Biochemist: The target is an alpha/beta hydrolase from the Terrabacteria group, perhaps only one domain of it, and the binder is a 94-residue minibinder. These are the starting sequences.

Target: MIAHSLGGVACVDLLVRERLARVDQLITVGSQAPYFYEIGALVSLEHPQALPAGFPARWLNVYDDRDLLSYRASEVFPGRADDHRVDNRQPFPWAHTTYWSNPDVWSAVDAWLS

Starting binder: NILKKILKGIKGGKSDFFKEYLKEIVKKVLKKRKKKSPSVEKKIKLLRKEKRVNKRLEKVIRILKRSSERSIFAIILLYIFEKFFGQDFLIIIP

This is the structural model for those sequences.
Amino acid sequence: MIAHSLGGVACVDLLVRERLARVDQLITVGSQAPYFYEIGALVSLEHPQALPAGFPARWLNVYDDRDLLSYRASEVFPGRADDHRVDNRQPFPWAHTTYWSNPDVWSAVDAWLS
Amino acid sequence: NILKKILKGIKGGKSDFFKEYLKEIVKKVLKKRKKKSPSVEKKIKLLRKEKRVNKRLEKVIRILKRSSERSIFAIILLYIFEKFFGQDFLIIIP
Repeated sequence: MIAHSLGGVACVDLLVRERLARVDQLITVGSQAPYFYEIGALVSLEHPQALPAGFPARWLNVYDDRDLLSYRASEVFPGRADDHRVDNRQPFPWAHTTYWSNPDVWSAVDAWLS
Repeated sequence: NILKKILKGIKGGKSDFFKEYLKEIVKKVLKKRKKKSPSVEKKIKLLRKEKRVNKRLEKVIRILKRSSERSIFAIILLYIFEKFFGQDFLIIIP
């Protein structure tokens, strides 16, 4: 499952409560899920509760430092998420909207899925 | 019951739930006022060190610094992005 931005937040919130049999891996791109978890904004998981065992075993979080809407996940969810930084070569706001045009994003996804 | 709508939307390949979901996020943020986020503080520090800060964003960054203490700045940006750039924030791999 791959999700961008608020879609990543919605997927995290869903996957805390729902086990989707065909979803072993989550990929979030430019997502706010770690931030919304920290401030208590998620519906299904209250900070500082841990991700449940039924949450996908592998989570790749792709972010860009100039994307104000992207956040690192690995320190917020230790042992549950792996961060991968990319450079979309754009200032904000285009740093948030150009992940799919960045070949480094696709290379990271391909490497993660192999 | 928003999680059921999200699940239904994902299975149906629809994104109609995002506006309602964003409203739920805003409601929860307003309840949790004054909560700090280490992730936001790190982002702000990085932006201050960025030598190539977009001048068009200087005013926005100044507002975001004030708003980060109120835990609402990312919600404002998400609302702007939803209105300005649309739409499908979700891609599912079969």

Where does the binder sit?

Structural biologist: Along a face with greasy and acidic parts. Binder helix 2 lies against the target's Leu6, Val9, Ala10 and Asp13. Helix 3 runs by the target's Glu38, Asp64, Asp67 and Glu75. Helix 5 covers the target's Phe36, Leu69, Phe92 and Pro93, and the binder's C-terminal tail passes the target's Ser5 and Leu6. All of this is computed, not measured: the complexes are predicted structures, and each change is judged by how good its modelled interface looks.

Biochemist: Take Lys36 to Ser, in the loop before helix 3, with Lys43 to Ile, on helix 3. Can you tell me whether binding to the target gets worse or better with this variant?

Structural biologist: Worse, most likely. In the starting design, the Lys43 side chain hydrogen-bonds to the backbone of the target's Asp64, Asp67 and Ser70. Ile43 has no steady contact, plausibly because its side chain cannot hydrogen-bond. Lys36 only grazes the target's Glu38 and Ile39, and Ser36 loses even that. The pose also shifts, so the blame can't be divided. The starting design remains the reference.

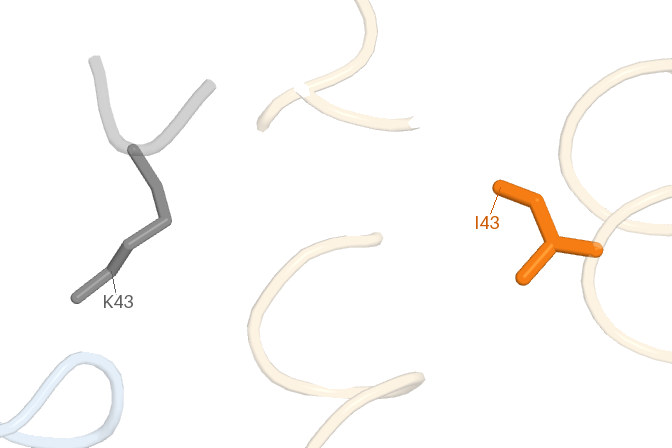
Close-up of Lys43 to Ile, with the old side chain in gray and the new one in orange; no target residue, which would be blue, is close enough to be drawn. Dashes in these pictures mark polar contacts in a single prediction; a bond that most other predictions lack is treated as absent in the text.

Biochemist: Now the C-terminal tail: Phe89 to Met with Ile92 to Thr. Which direction does the predicted affinity for the target move?

Structural biologist: Downward, and by a lot. Phe89 rests on the target's Ser5 and Leu6, while Ile92 lightly touches the target's Ile2. The variant's model is too uncertain to show what Met89 and Thr92 do. Losing the aromatic ring at 89 may matter, but the two substitutions aren't separated. The reference stands.

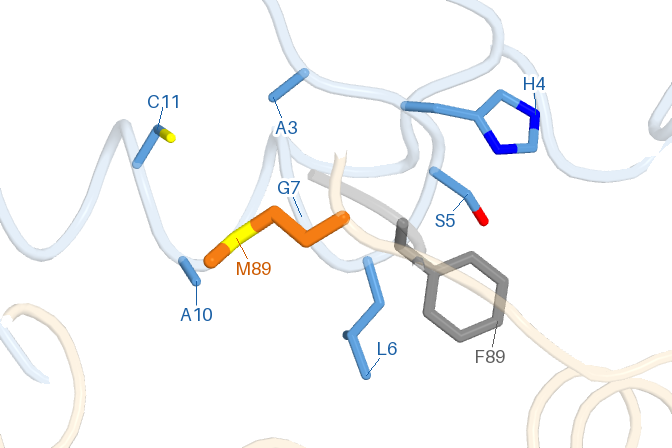
Close-up of Phe89 to Met, with the target's Ala3, His4, Ser5, Leu6, Gly7, Ala10 and Cys11.

Biochemist: Next, Arg52 to Glu, in the loop after helix 3, and Leu78 to Asp, on helix 5. Is predicted binding better after these, or not?

Structural biologist: Not. It's worse. Leu78 sits against the target's Gln32, Phe36 and Leu69, and Asp78 keeps none of that. A charged side chain probably suits this greasy patch poorly. Position 52 has no steady contact before or after, though its part in the result isn't isolated. The reference is unchanged.

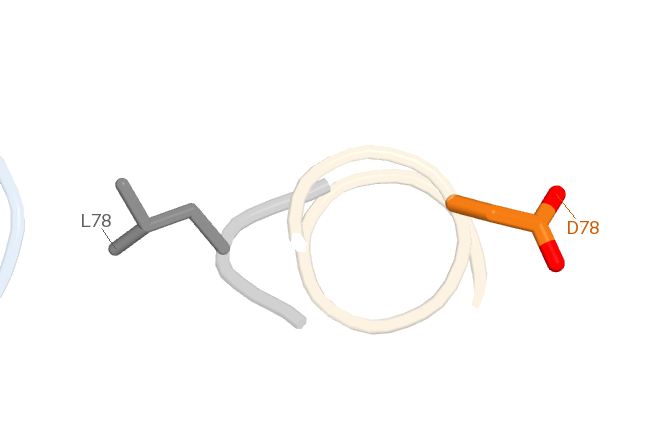
Close-up of Leu78 to Asp, the old binder laid onto the new pose, with no target residue close enough to be drawn.

Biochemist: What about Phe17 to Leu, just before helix 2, with Ser37 to Leu, just before helix 3? Does binding get worse or better?

Structural biologist: Far worse, most likely. Ser37 packs against the target's Tyr35 and hydrogen-bonds to the target's Glu38; Phe17 merely brushes the target's Ala10. The variant has no dependable modelled pose, so its own contacts can't be read. Leu37 cannot replace the hydrogen bond through its side chain, which may be part of the loss. We keep the reference.

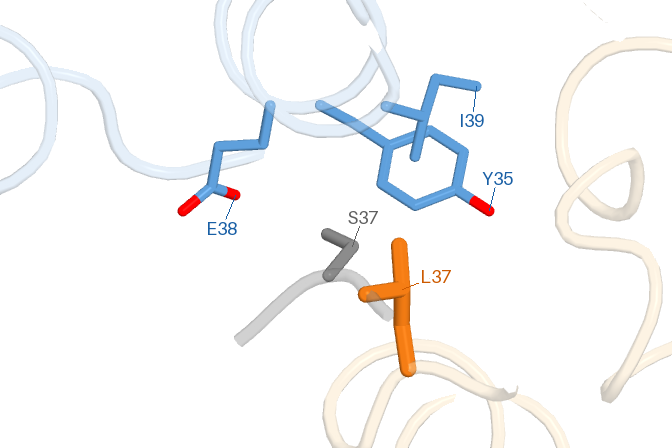
Close-up of Ser37 to Leu, with the target's Tyr35, Glu38 and Ile39.

Biochemist: Which direction does the predicted affinity move with Ile75 to Tyr, on helix 5, and Leu90 to Trp, in the tail?

Structural biologist: Downward. Ile75 packs on the target's Phe36, and Tyr75 loses that contact, perhaps because it is bulkier. Leu90 only skims the target's Ile2, Ala3 and His4, whereas Trp90 packs on the target's Trp100. Elsewhere, binder Lys28 gains a salt bridge with the target's Glu46, but binder Leu77 leaves the target's Leu69 and Phe92. The gains don't make up for the losses, and the reference holds.

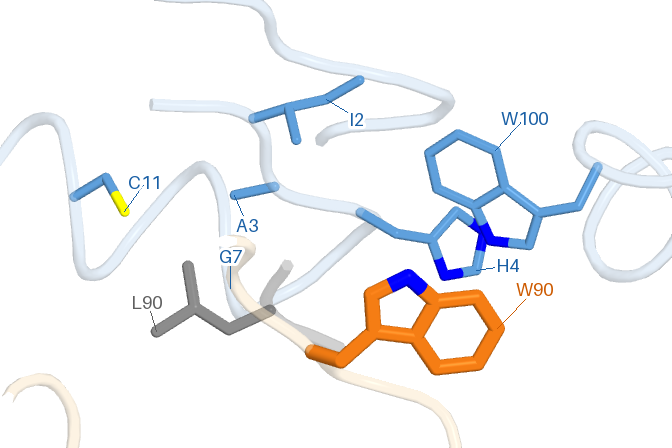
Close-up of Leu90 to Trp, with the target's Ile2, Ala3, His4, Gly7, Cys11 and Trp100.

Biochemist: Consider Phe17 to Val with Tyr21 to Met, the latter on helix 2. Is predicted binding better, or not?

Structural biologist: Not. It's far worse. Tyr21 packs on the target's Leu6, Val9, Ala10 and Asp13, and also hydrogen-bonds to Asp13 and to the backbone of Val9. Met21 has no hydroxyl to offer, a likely handicap. The new pose is unreliable, and Phe17 changes too, so that stays an inference. The reference is kept.

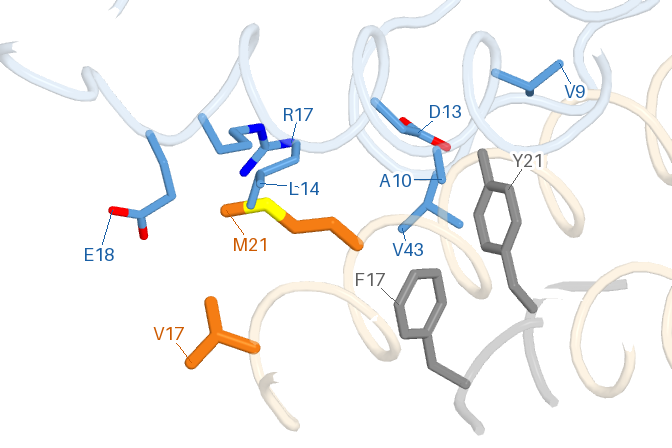
Close-up of Tyr21 to Met and Phe17 to Val, the variant laid onto the reference pose, with the target's Val9, Ala10, Asp13, Leu14, Arg17, Glu18 and Val43.

Biochemist: And Tyr21 to Leu with Lys28 to Phe, both on helix 2: worse or better?

Structural biologist: Far worse, most likely. Leu21 is greasy like Met21 and equally unable to form the tyrosine's hydrogen bonds. Lys28 lies over the target's Ala41, Leu42 and Val43; what Phe28 does there is unclear, since the model doesn't settle. Neither substitution can be blamed alone, and the reference remains.

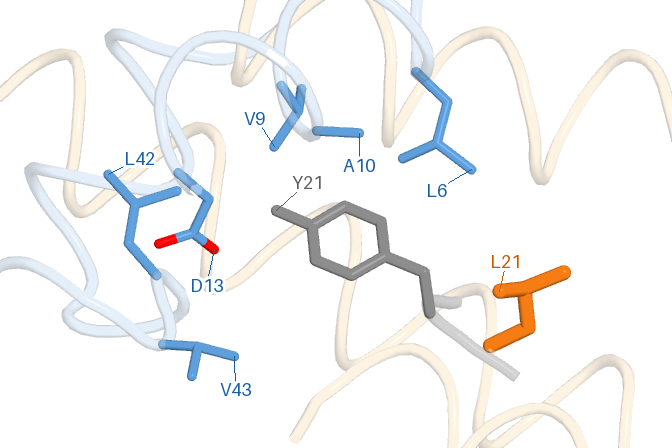
Close-up of Tyr21 to Leu, the variant laid onto the reference pose, with the target's Leu6, Val9, Ala10, Asp13, Leu42 and Val43.

Biochemist: On helix 3, which way does the predicted affinity go with Lys43 to Arg and Leu47 to Asn?

Structural biologist: Downward. Arg43 keeps the positive charge but not the hydrogen bonds to the backbone of the target's Asp64, Asp67 and Ser70, so charge alone seems not to be enough. Leu47 packs on the target's Leu68, and the more polar Asn47 loses it. Both contacts go together, so their shares are unknown. The reference stays.

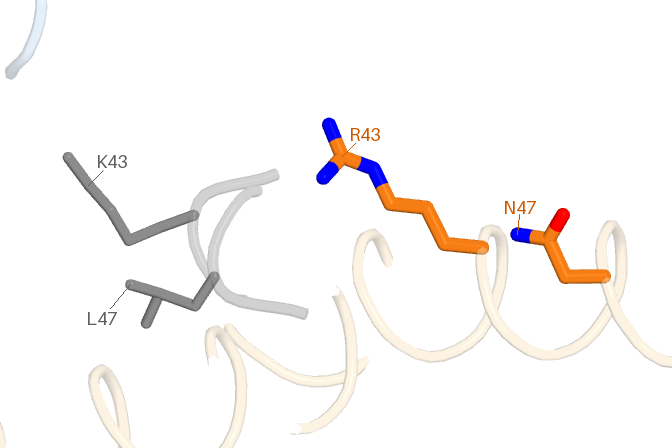
Close-up of Lys43 to Arg and Leu47 to Asn, the old binder laid onto the new pose, with no target residue close enough to be drawn.

Biochemist: Lys28 to Phe again, now with Pro38 to Arg at the start of helix 3. Is predicted binding better, or not?

Structural biologist: Not. It's far worse. Pro38 barely meets the target's Glu38, where an arginine might look welcome by charge. The variant's pose is too uncertain to say why that doesn't help, or what Phe28 does over the target's Ala41, Leu42 and Val43. The contacts leave this one unexplained, and the reference holds.

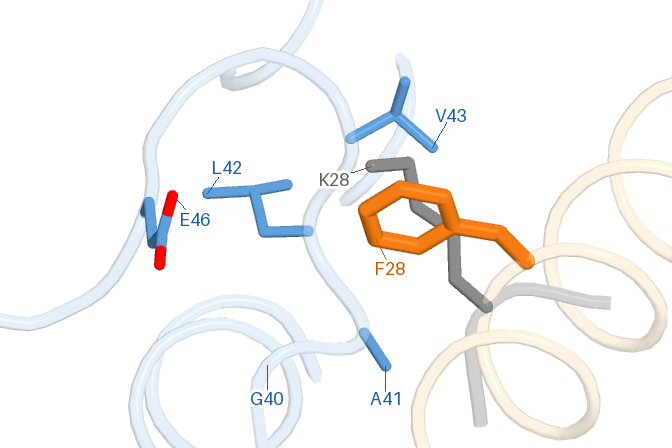
Close-up of Lys28 to Phe, with the target's Gly40, Ala41, Leu42, Val43 and Glu46.

Biochemist: Then Tyr21 to Ala with Lys28 to Asp. Does binding get worse or better?

Structural biologist: Far worse, most likely. Ala21 lacks both the ring that packs on the target's Leu6, Val9 and Ala10 and the hydroxyl, so losing those contacts is a reasonable suspect. Asp28 also reverses a charge, and no trustworthy pose shows which matters more. We stay with the reference.

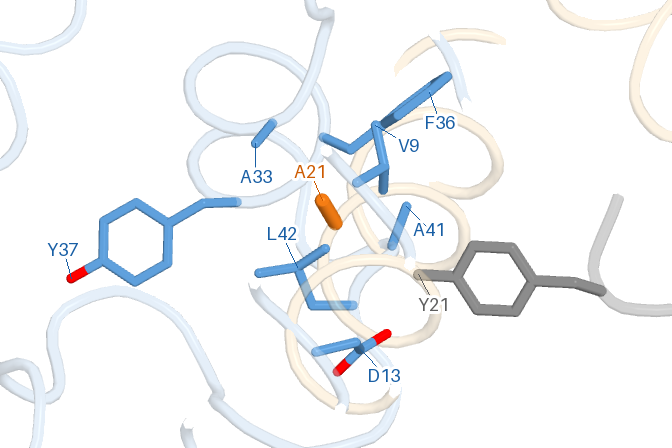
Close-up of Tyr21 to Ala, the variant laid onto the reference pose, with the target's Val9, Asp13, Ala33, Phe36, Tyr37, Ala41 and Leu42.

Biochemist: Which direction for Ser39 to Lys, near the start of helix 3, with Leu78 to Lys?

Structural biologist: Downward, steeply, in the predictions. Ser39 hydrogen-bonds to the target's Glu38 through both backbone and side chain. Leu78 covers the target's Gln32, Phe36 and Leu69, where a lysine's charge is probably as unwelcome as aspartate's. The pose is unreliable and the pair isn't separated. The reference is retained.

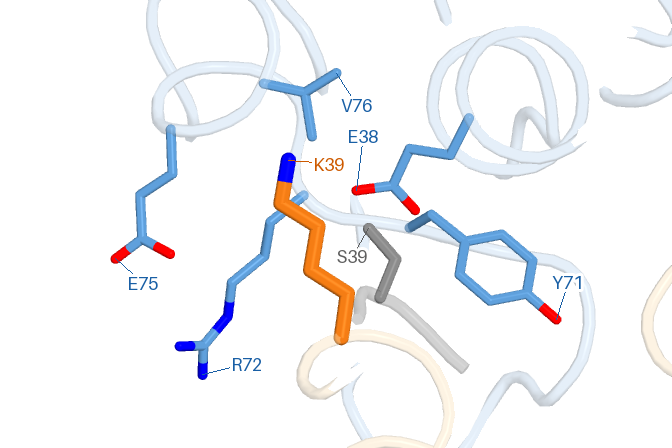
Close-up of Ser39 to Lys, the variant laid onto the reference pose, with the target's Glu38, Tyr71, Arg72, Glu75 and Val76.

Biochemist: Try Lys32 to Asp, on helix 2, with Leu78 to His. Is predicted binding better, or not?

Structural biologist: Not. It's far worse. His78 is more polar than leucine, which may suit the greasy patch badly. Lys32 packs on the target's Gly40, and Asp32 reverses its charge. Again the model gives no firm contacts for the variant, so the cause stays open. The reference is unchanged.

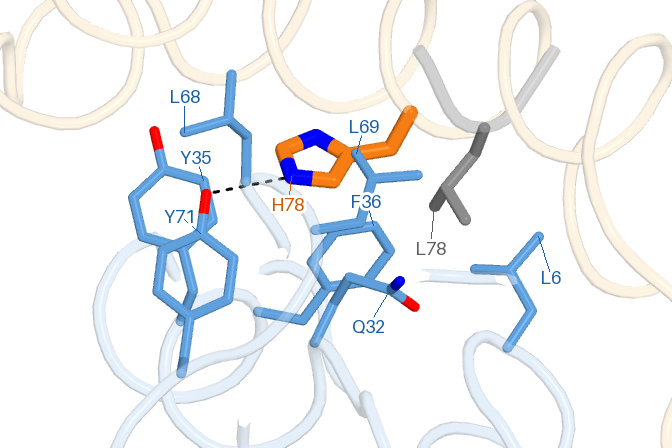
Close-up of Leu78 to His, with the target's Leu6, Gln32, Tyr35, Phe36, Leu68, Leu69 and Tyr71.

Biochemist: Phe73 to Leu, on helix 5, and Leu90 to Gln, in the tail: worse or better?

Structural biologist: Better, most likely. Phe73 has no steady contact, while Leu73 packs on the target's Tyr35 and Ile39. Gln90 pairs backbone to backbone with the target's His4, and it hydrogen-bonds to and packs on Trp100, which leucine only approached. A polar side chain able to hydrogen-bond there may help, though Leu73 could share the credit. This variant becomes the reference.

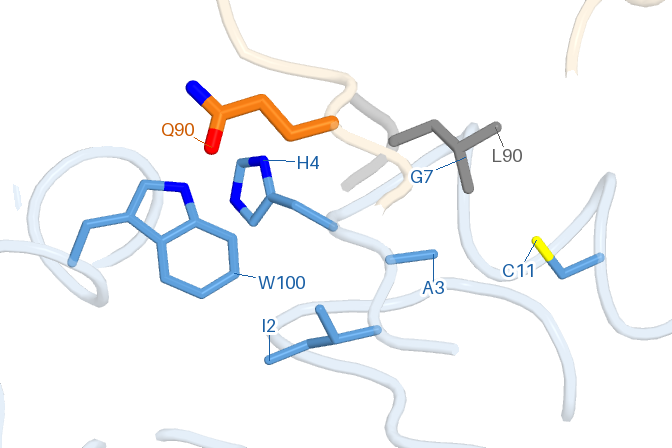
Close-up of Leu90 to Gln, with the target's Ile2, Ala3, His4, Gly7, Cys11 and Trp100.

Biochemist: From there, which way does the predicted affinity move with Phe18 to Trp, on helix 2, and Ile92 to Asp?

Structural biologist: Downward. Yet Trp18 keeps the target's Leu6 and Gly7 and adds Ala10, and Asp92 keeps its backbone pairing and packing with the target's Ile2. The losses are nearby: binder Leu3 leaves the target's Asp13, Ile6 leaves Ala10, and Leu22 leaves Leu6. Trp18's extra bulk might disturb these neighbors, but that is tentative. The new reference stays.

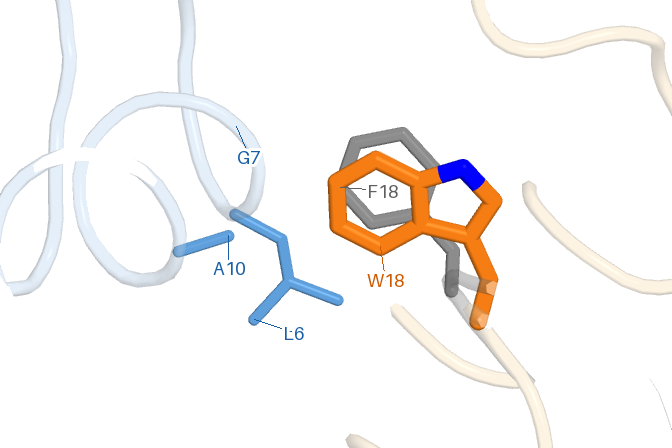
Close-up of Phe18 to Trp, with the target's Leu6, Gly7 and Ala10.

Biochemist: Arg48 to Gln, on helix 3, with Ala74 to Ile, on helix 5. Is predicted binding better, or not?

Structural biologist: Better, yes, and by a wide margin. Ala74 touches nothing steadily; Ile74 packs on the target's Tyr35 and Leu69, probably because it is larger and greasy. Position 48 has no steady contact either way, but its effect isn't isolated. Binder Arg56 and Leu57 also gain the target's Phe92 and Leu68, respectively, while Ile6 loses Ala10 and Leu14. This variant is now the reference.

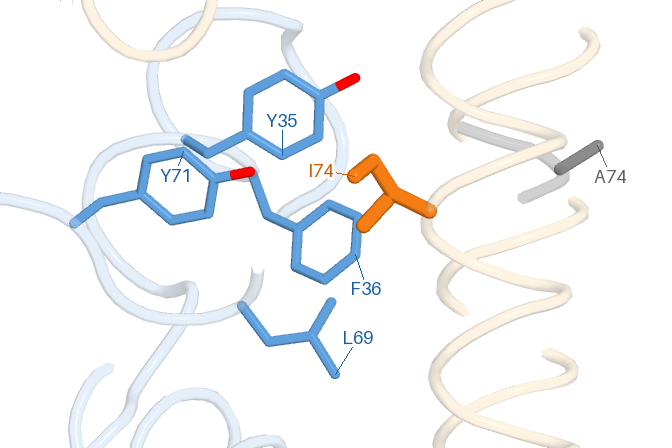
Close-up of Ala74 to Ile, the old binder laid onto the new pose, with the target's Tyr35, Phe36, Leu69 and Tyr71.

Biochemist: Back on helix 2, Phe18 to Glu with Lys28 to Arg: does binding get worse or better?

Structural biologist: Most likely neither. Glu18 gives up Phe18's packing on the target's Leu6. Arg28 keeps Lys28's contact with the target's Ala41 and adds Val43, while retaining the positive charge. Gains and losses elsewhere along the first two helices may balance. With no clear gain, the variant isn't carried forward.

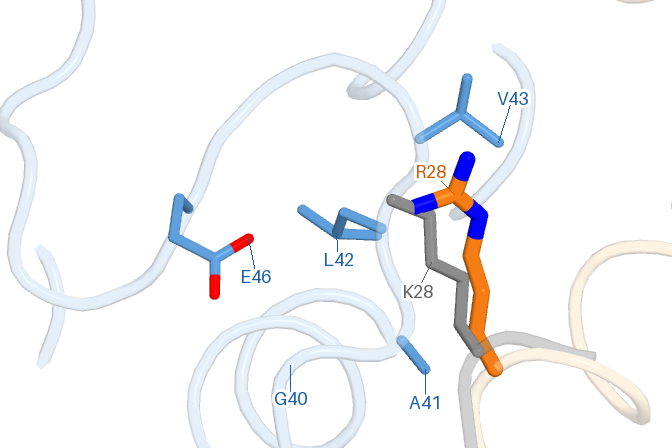
Close-up of Lys28 to Arg, with the target's Gly40, Ala41, Leu42, Val43 and Glu46.

Biochemist: Which direction with Leu57 to Asp, on helix 4, and Ile93 to Val, near the C-terminus?

Structural biologist: Downward, and strongly, by prediction. Leu57 packs on the target's Leu68 and Phe92. Asp57 hydrogen-bonds to the backbone of Phe92 but loses Leu68, and binder Arg56 and Val60 also leave Phe92. A charge among these greasy residues is the likelier problem, as Val93 still packs on the target's Met1. The reference remains.

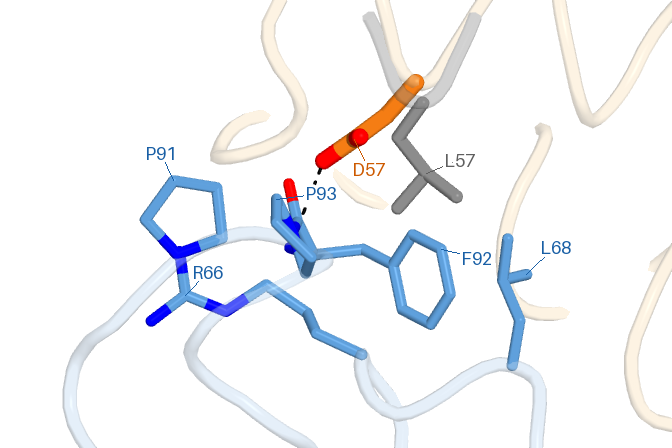
Close-up of Leu57 to Asp, with the target's Arg66, Leu68, Pro91, Phe92 and Pro93.

Biochemist: Arg52 to Ala, with Asp88 to Gly in the tail. Is predicted binding better, or not?

Structural biologist: Not. It's far worse. In this reference Arg52 forms a salt bridge with the target's Asp87 and packs on Arg66, despite the like charge; Ala52 has no steady contact. Asp88 hydrogen-bonds to the target's Ser5 and His96, and Gly88 has no side chain to do so. Both losses are plausible causes, and they can't be ranked. The reference holds.

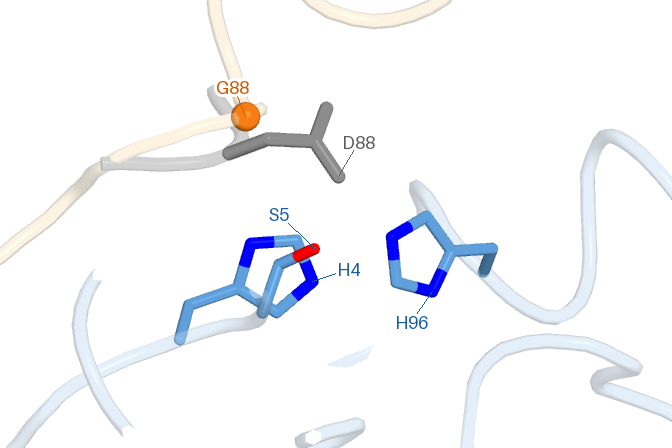
Close-up of Asp88 to Gly, with the target's His4, Ser5 and His96.

Biochemist: Lys43 to Ile once more, now with Gln90 to Leu. Worse or better?

Structural biologist: Worse, most likely. Ile43 loses the hydrogen bonds to the backbone of the target's Asp64, Asp67 and Ser70, and the packing on Tyr71. Leu90 keeps the backbone pairing with the target's His4 and packs on Trp100, but cannot hydrogen-bond to it through its side chain. Both polar losses may count. The reference is not replaced.

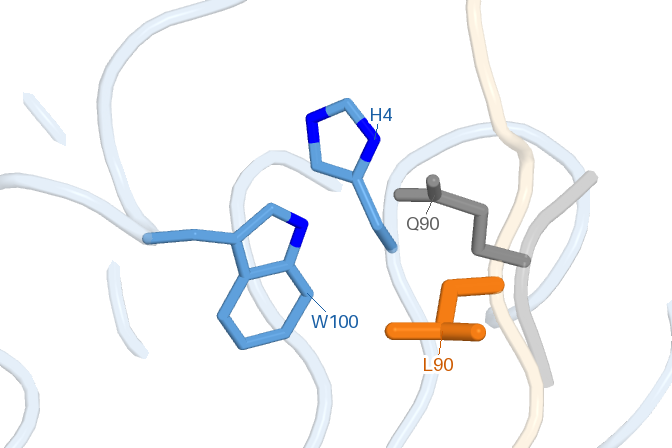
Close-up of Gln90 to Leu, with the target's His4 and Trp100.

Biochemist: So which design stands as the overall best?

Structural biologist: The one carrying Phe73 to Leu, Leu90 to Gln, Arg48 to Gln and Ala74 to Ile. It is predicted to be far better than the start.

Final binder: NILKKILKGIKGGKSDFFKEYLKEIVKKVLKKRKKKSPSVEKKIKLLQKEKRVNKRLEKVIRILKRSSERSILIIILLYIFEKFFGQDFQIIIP

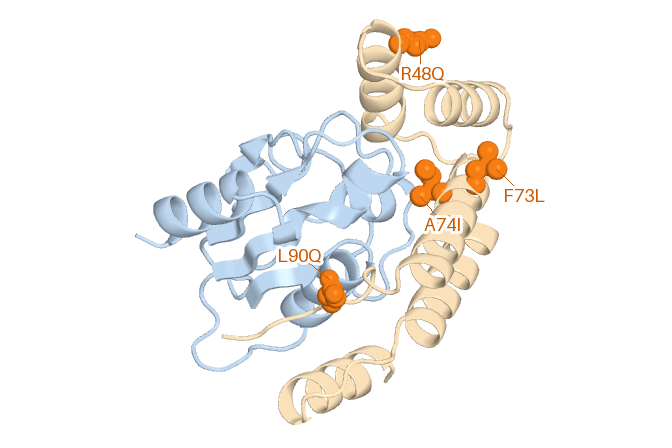
The whole final complex, with the target in pale blue, the binder in pale orange and the side chains that differ from the start as orange spheres.

Biochemist: What does this target want from a binder?

Structural biologist: The predictions favor greasy side chains over its greasy patches. Leu78 faces the target's Phe36 and Leu69, Ile74 faces Tyr35 and Leu69, and Leu57 faces Leu68 and Phe92. Avoid charge there: Asp or Lys at 78 and Asp at 57 all come with losses, as does the polar His78.

On helix 2, keep Tyr21, which combines packing with hydrogen bonds near the target's Asp13; Met, Leu and Ala variants all fare far worse. Position 28 seems to accept Lys or Arg, while variants with Phe or Asp fall sharply. Position 18 looks more forgiving, since Glu comes with no net change.

On helix 3, the predictions favor lysine itself at 43, as neither Ile nor Arg keeps its hydrogen bonds. Ser37 and Ser39 look worth keeping beside the target's Glu38. In the loops, Arg52 suits the target's Asp87, Asp88 suits Ser5 and His96, and Gln90 suits Trp100.

Every variant here pairs two substitutions, so these are leads about positions, not isolated effects, and whether any of these designs really binds is unknown.